# Nanobody replacements against a Hyphomicrobiales response regulator

The target is a response regulator transcription factor from Hyphomicrobiales, possibly a single domain of it.

Target sequence: MTEGRIVHIIEDDAGVRESLALLLQSAGWTTRLYASAREFLDSEPSGEGCVVSDVRMPGMAGLDLLEEMKKRHIRLPAILMTAYGDVP

Starting nanobody, numbered sequentially along the chain: EVQLVESGGGLVQAGGSLRLSCAASGFTNSINLMYWYRQAPGKEREWVAAILINGVAAYADSVKGRFTISRDNSKNTVYLQMNSLKPEDTAVYYCNVMELGGSGIADRYWGQGTQVTVSS

Backbone model:
């Protein structure tokens, strides 16, 4: 039950990482937080839940992460976030 | 059109206080996630505080206990009360809003910033 409601949040921006965790937790999700793709991959994820990752991060980022997950046979659905830096 | 307008910056002595405001307009839906970031000269922009629509807040370790984020949902306005200011708090402070779309795409909007200068 709780394992199927896991969201792996991969985000180098501490503000986005912490706030998304709070938001998703309030919606009943269990969250796991990672400051980098490397940290996520080193955690040996179980294959349950989904991944939310920033598309742009220092080091290994969005598309590179997806390629590495494929190589390691990590079959988690992944959502890549794209942020528009619009100034009014 | 979306606008974020920061105000309340200025020059203050170390140990002093300032209160920043950011008024958000042009959004058609309630704003869930509001943030303050700052950027000192020659440094990368860093997160300061976040607040959700329900008032739950989070803070960077460097400002915990000194800064308080709050919001007025009726005005779509976020505030940052900064107490016990230190010279290292000198920066341009930016208001930021994240709007989560129905497709899982997150849109982020930034203000133009307000200067805070803390003299020693």

All structures and binding effects described here are computed predictions, and none is a measurement.

## 1. Tyr35→Val

For Tyr35→Val, the predicted binding is greatly weakened relative to the running best, here the starting nanobody. In CDR1, Tyr35 lies against Gly15 and Ser19 of a target helix and hydrogen-bonds to that serine. Valine lacks both the reach and the hydroxyl, which may explain why the candidate has no reliable placement on the target.

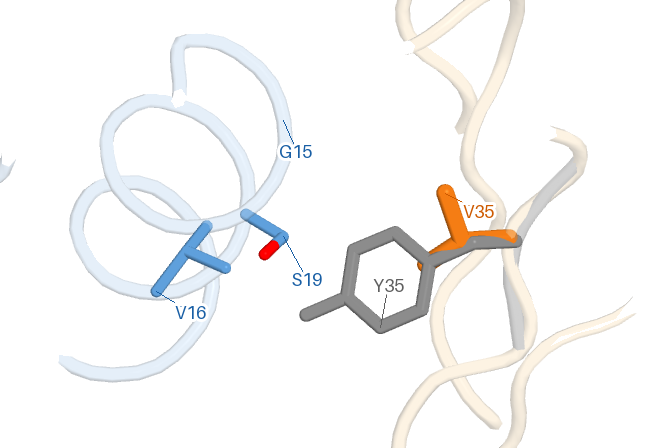
Tyr35→Val is overlaid on the earlier pose, with the old side chain gray, the new one orange, and target Gly15, Val16 and Ser19 blue. In every panel, a dashed line is a polar contact in that particular model; only those that persist from model to model count as bonds in the text.

## 2. Ala50→Arg + Leu100→Ala

The candidate Ala50→Arg + Leu100→Ala is predicted to be a far looser binder than the running best. Ala50 in CDR2 grazes target Ser19, and Leu100 in CDR3 grazes target Leu23. With both replaced, the pose becomes uncertain. Arginine may crowd the helix, but the two effects cannot be separated.

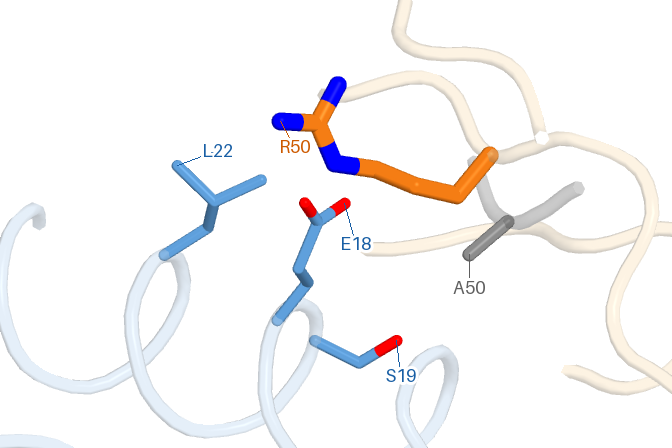
Ala50→Arg is shown with target Glu18, Ser19 and Leu22.

## 3. Leu52→Val

Introducing Leu52→Val keeps the predicted affinity about the same. Like leucine, valine at this CDR2 position rests on the target's hydrophobic Leu22 and Leu23. Elsewhere, binder Leu33 settles against target Ser19, and binder Arg108 gains a backbone hydrogen bond with target Gly85. With no clear advantage, Leu52 stays.

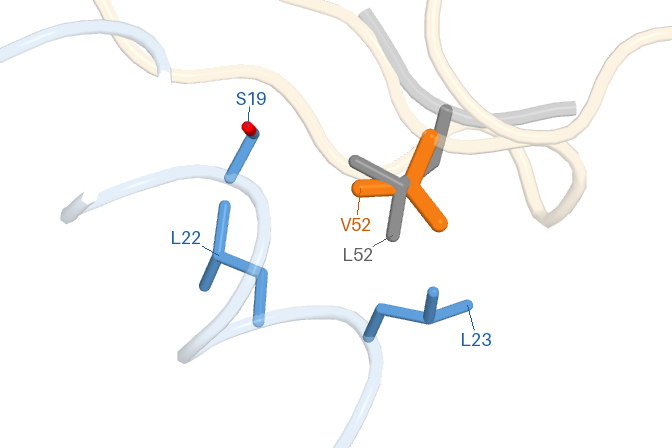
Leu52→Val is shown with target Ser19, Leu22 and Leu23.

## 4. Leu52→Phe

The Leu52→Phe variant is expected to be much less able to bind the target. Leucine's fit against target Leu22 and Leu23 gives way to an unresolved binding mode. Phenylalanine is also hydrophobic, so its larger, rigid ring is the likely problem.

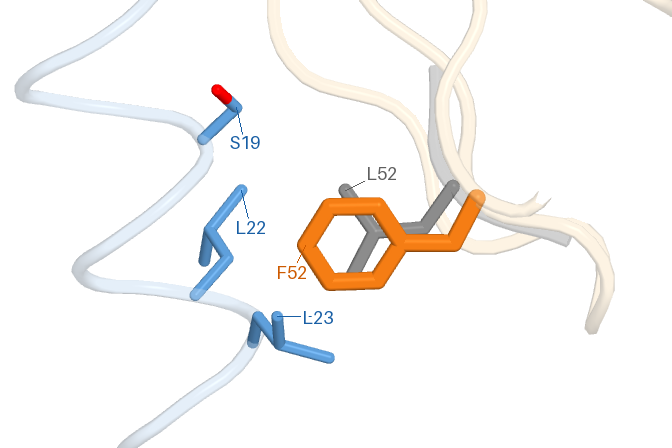
Leu52→Phe is shown with target Ser19, Leu22 and Leu23.

## 5. Leu33→Met + Ala50→Arg

With Leu33→Met + Ala50→Arg, computed binding is sharply weakened relative to the running best. Leu33 in CDR1 lightly brushes target Ser19, Leu20 and Leu23, and Ala50 also borders Ser19. No dependable pose emerges. Arg50 now appears in two unfavorable pairs, which makes it suspect, though it is not tested alone.

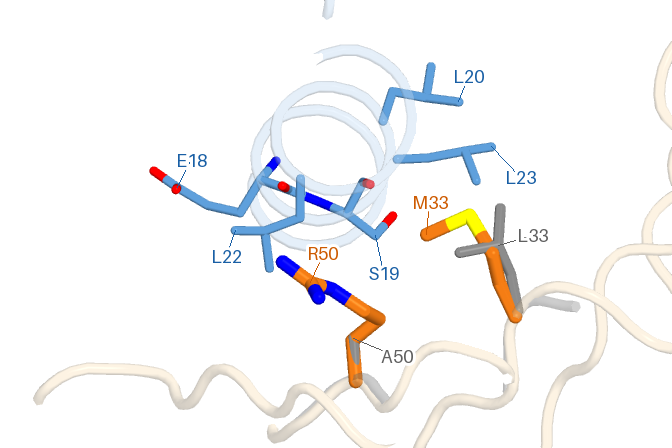
Leu33→Met + Ala50→Arg is overlaid on the earlier pose, beside target Glu18, Ser19, Leu20, Leu22 and Leu23.

## 6. Ile105→Arg

Ile105→Arg gives what is predicted to be a tighter binder than the running best. This CDR3 position only skims target Thr82, before and after. However, neighboring Gly104 gains a backbone hydrogen bond with Thr82, while binder Arg108 loses its packing on target Ala83. The benefit may come from the loop settling differently along the target strand. Arg105 is carried forward.

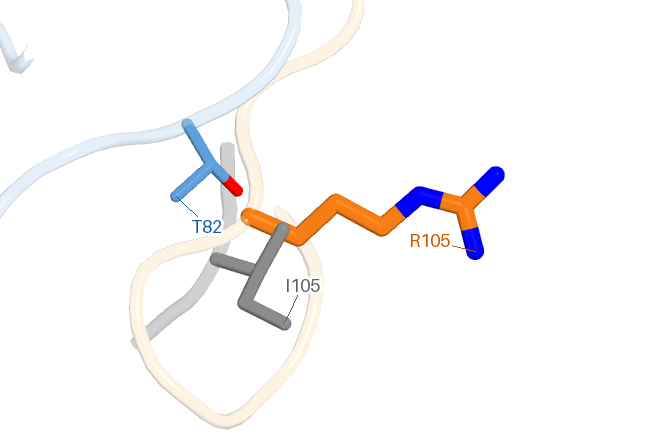
Ile105→Arg is shown with target Thr82.

## 7. Leu33→Glu + Tyr35→Lys

Introducing Leu33→Glu + Tyr35→Lys greatly lowers the predicted affinity. Two charges replace a leucine near target Ser19 and Leu20 and the tyrosine that covers target Gly15 and Ser19. The candidate cannot be placed with confidence. Burying charges against this uncharged patch is probably costly, as is losing the ring.

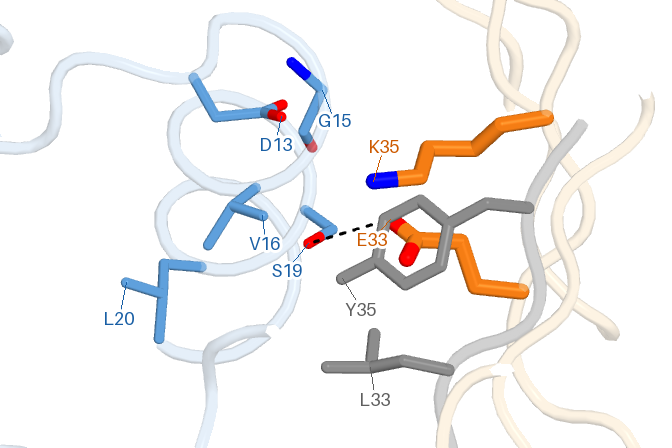
Leu33→Glu + Tyr35→Lys is shown with target Asp13, Gly15, Val16, Ser19 and Leu20.

## 8. Leu52→Ala

The Leu52→Ala variant is predicted to leave the nanobody far less able to bind, and its pose is ill-defined. A methyl group is probably too small to cover target Leu22 and Leu23 as leucine does. Together with valine and phenylalanine, this suggests both a lower and an upper size limit.

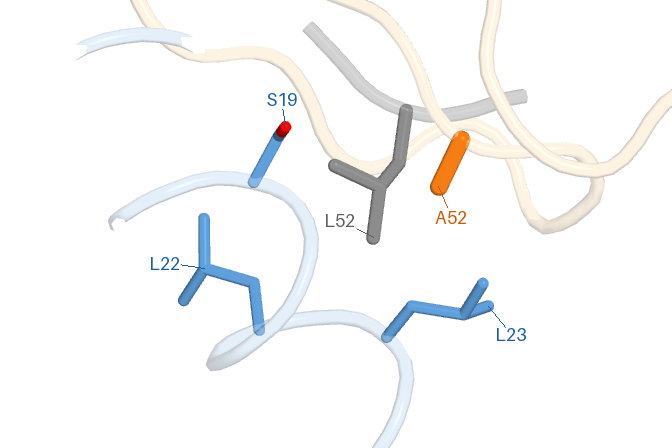
Leu52→Ala is shown with target Ser19, Leu22 and Leu23.

## 9. Leu52→Ile

For Leu52→Ile, modelled binding is essentially unchanged relative to the running best. Isoleucine preserves the packing on target Leu22 and Leu23, and binder Leu33 again closes on target Ser19. A medium aliphatic side chain seems sufficient, wherever it branches. The running best keeps Leu52.

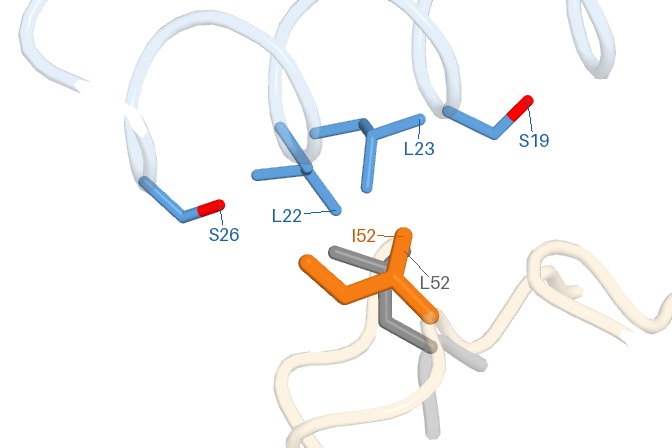
Leu52→Ile is shown with target Ser19, Leu22, Leu23 and Ser26.

## 10. Tyr35→Ile

The Tyr35→Ile candidate is expected to be a much looser binder than the running best. Like valine, isoleucine yields no trustworthy pose in place of tyrosine's contacts with target Gly15 and Ser19. Hydrophobicity alone appears insufficient, although these replacements do not distinguish the ring's contribution from the hydroxyl's.

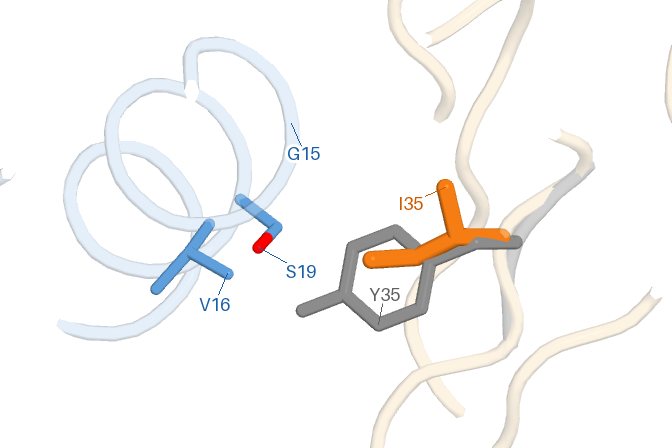
Tyr35→Ile is overlaid on the earlier pose, beside target Gly15, Val16 and Ser19.

## 11. Asn54→Ser

Introducing Asn54→Ser leaves the computed affinity about where it is. Neither small polar residue at this CDR2 position makes a lasting contact with the target, which fits the neutral result. Binder Ala106 gains a backbone hydrogen bond with target Tyr84, without evident benefit. The replacement is not kept.

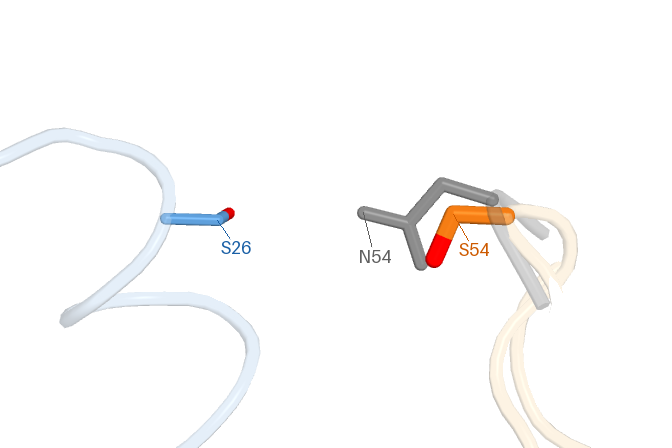
Asn54→Ser is shown with target Ser26.

## 12. Tyr35→Lys + Tyr109→Phe

The Tyr35→Lys + Tyr109→Phe variant is predicted to be far less able to bind, with no convincing pose. Tyr109 in CDR3 has only a glancing contact with target Val87, whereas Tyr35 packs on the target helix and hydrogen-bonds to its Ser19. Given the single replacements at position 35, losing that tyrosine is the likelier cause, but this pair cannot establish it.

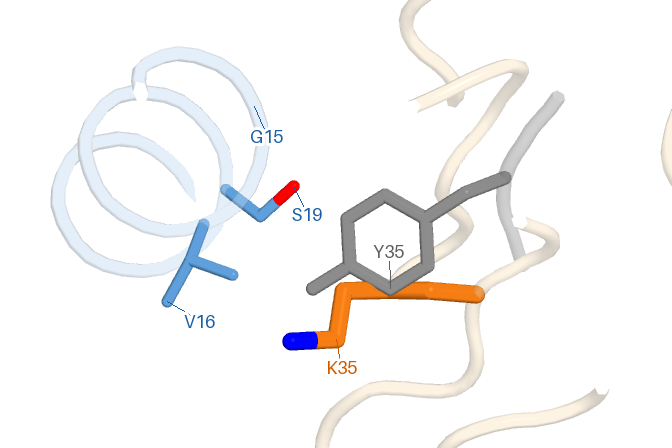
Tyr35→Lys is shown with target Gly15, Val16 and Ser19.

## 13. Ala106→Tyr

With Ala106→Tyr, predicted binding is improved relative to the running best. Alanine at this CDR3 position offers just a backbone hydrogen bond with target Thr82. Tyrosine keeps it, adds another with target Tyr84, and packs against target Met81, Thr82 and Ala83. It also hydrogen-bonds to Asp54 on a target strand. A long aromatic side chain with a polar tip appears well suited to this site, and Tyr106 joins Arg105 in the running best.

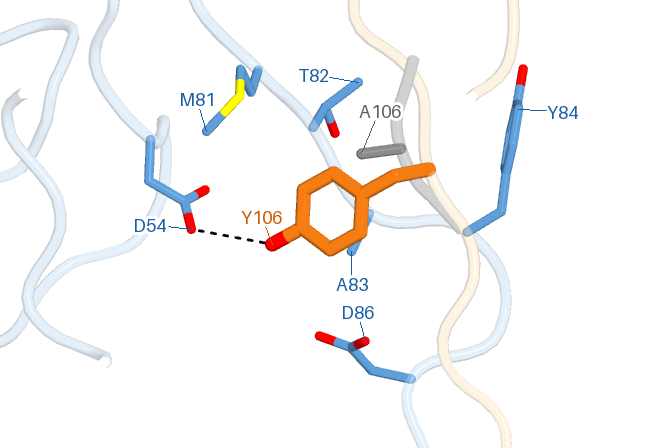
Ala106→Tyr is shown with target Asp54, Met81, Thr82, Ala83, Tyr84 and Asp86.

## 14. Ala50→Ser

Ala50→Ser produces what is modelled as a looser binder than the running best. Alanine just brushes target Ser19. Serine brushes both Gly15 and Ser19 without gaining a hydrogen bond, while binder Leu33 picks up packing on target Leu23. The contacts do not clearly explain the decline, though an unpartnered hydroxyl may be costly here. Ala50 stays.

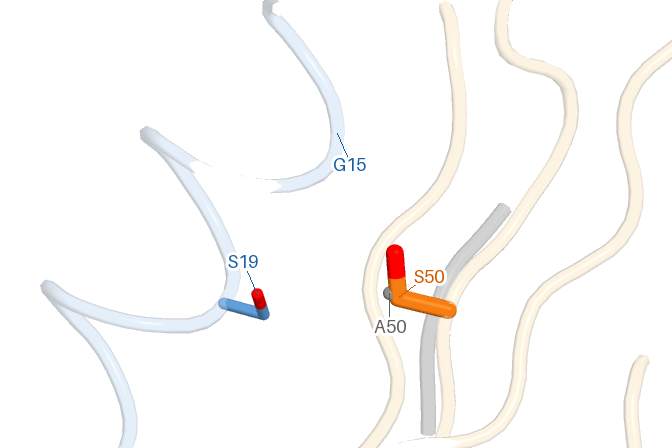
Ala50→Ser is shown with target Gly15 and Ser19.

## 15. Tyr106→Phe

Introducing Tyr106→Phe lowers the predicted affinity. Phenylalanine retains the packing on target Met81, Thr82 and Ala83, along with both backbone hydrogen bonds, but loses the bond to target Asp54. Because only the hydroxyl is removed, this is good evidence that its pairing with the carboxylate contributes. Tyr106 is retained.

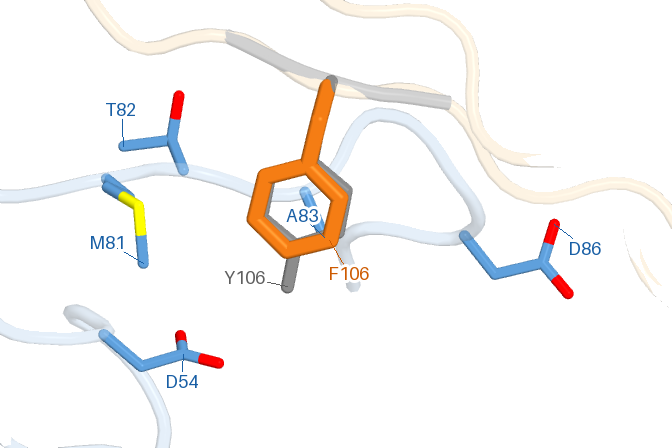
Tyr106→Phe is shown with target Asp54, Met81, Thr82, Ala83 and Asp86.

## 16. Leu33→Val + Tyr106→Val

The Leu33→Val + Tyr106→Val variant is expected to be less able to bind the target. Val33 trades a faint contact with target Ser19 for packing on target Leu23. Val106 keeps only the packing on target Met81 and the backbone bond with Thr82, losing the contacts with Asp54, Ala83 and Tyr84. Those losses plausibly dominate, although the effect of Val33 is not isolated.

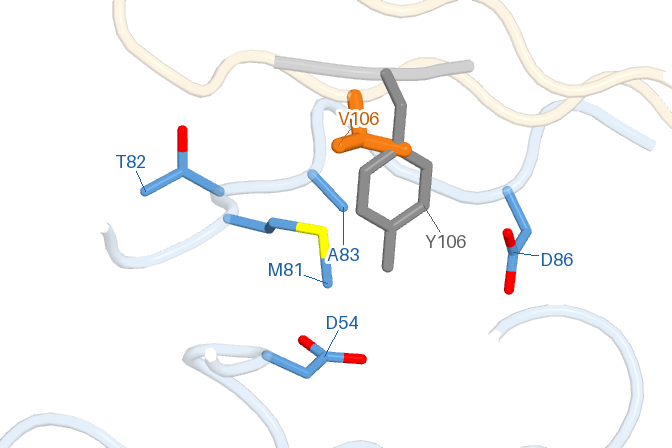
Tyr106→Val is shown with target Asp54, Met81, Thr82, Ala83 and Asp86.

## 17. Ser30→Asn + Asp107→Arg

For Ser30→Asn + Asp107→Arg, the predicted binding is improved relative to the running best. Position 30 in CDR1 has no persistent target contact with either residue. Position 107 in CDR3 lies against target Tyr84 both before and after. Arginine can stack on an aromatic ring and may suit the nearby acidic residues better than aspartate does. However, the contacts do not explain the gain, and neither replacement can be credited alone. Both are carried forward.

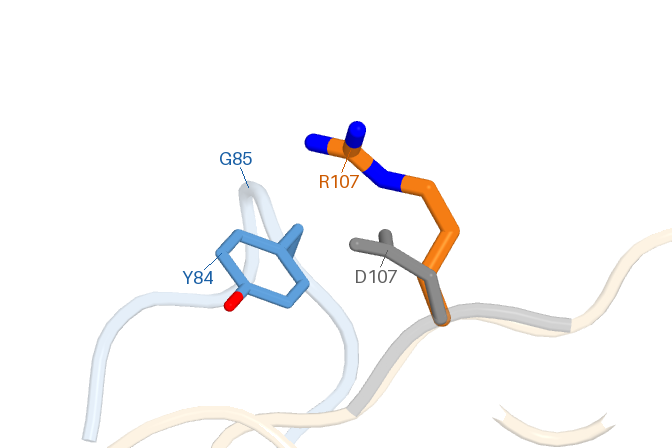
Asp107→Arg is shown with target Tyr84 and Gly85.

## The best design and what the target favors

The best design carries Ser30→Asn + Ile105→Arg + Ala106→Tyr + Asp107→Arg. It is predicted to bind far better than the starting nanobody, with moderate confidence in the modelled interface.

Final sequence: EVQLVESGGGLVQAGGSLRLSCAASGFTNNINLMYWYRQAPGKEREWVAAILINGVAAYADSVKGRFTISRDNSKNTVYLQMNSLKPEDTAVYYCNVMELGGSGRYRRYWGQGTQVTVSS

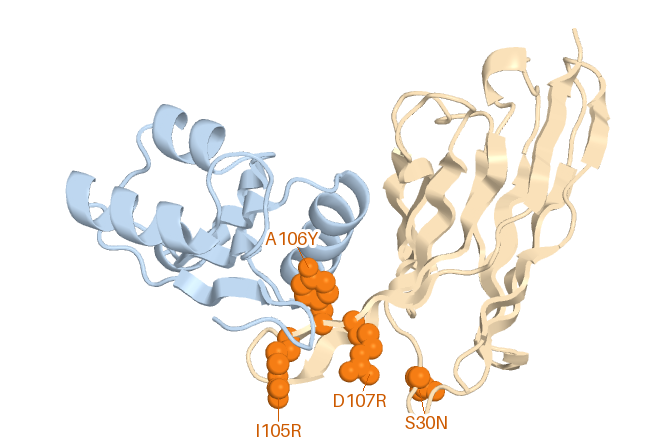
The final complex shows the target in pale blue and the binder in pale orange, with side chains that differ from the start as orange spheres.

Along the target helix, the predictions favor preserving the starting chemistry. Binder position 35 favors tyrosine, which covers target Gly15 and hydrogen-bonds to Ser19. Position 52 favors leucine, isoleucine or valine against target Leu22 and Leu23, and position 50 does best with alanine among the residues tried.

Several contacts persist without being tested. Binder Trp47 packs on target Ala14, Gly15 and Glu18, binder Val56 on Leu22, and binder Met98 on Val16. Target Asp13 takes a hydrogen bond from binder Tyr37 and a salt bridge from binder Arg108.

The predicted gains all involve CDR3, where the backbone of Gly104 and Tyr106 hydrogen-bonds to target Thr82, and that of Tyr106 also to Tyr84. Position 106 favors an aromatic ring with a hydroxyl that reaches target Asp54. Arginines at 105 and 107 both rest on target Tyr84 in the final model, though Arg107 is supported only together with Asn30.

The predictions argue against aliphatic residues at binder position 35, alanine or phenylalanine at 52, serine at 50, and removing the hydroxyl at 106. New charges at 33, 35 or 50 also look unfavorable, although they appear only in paired replacements.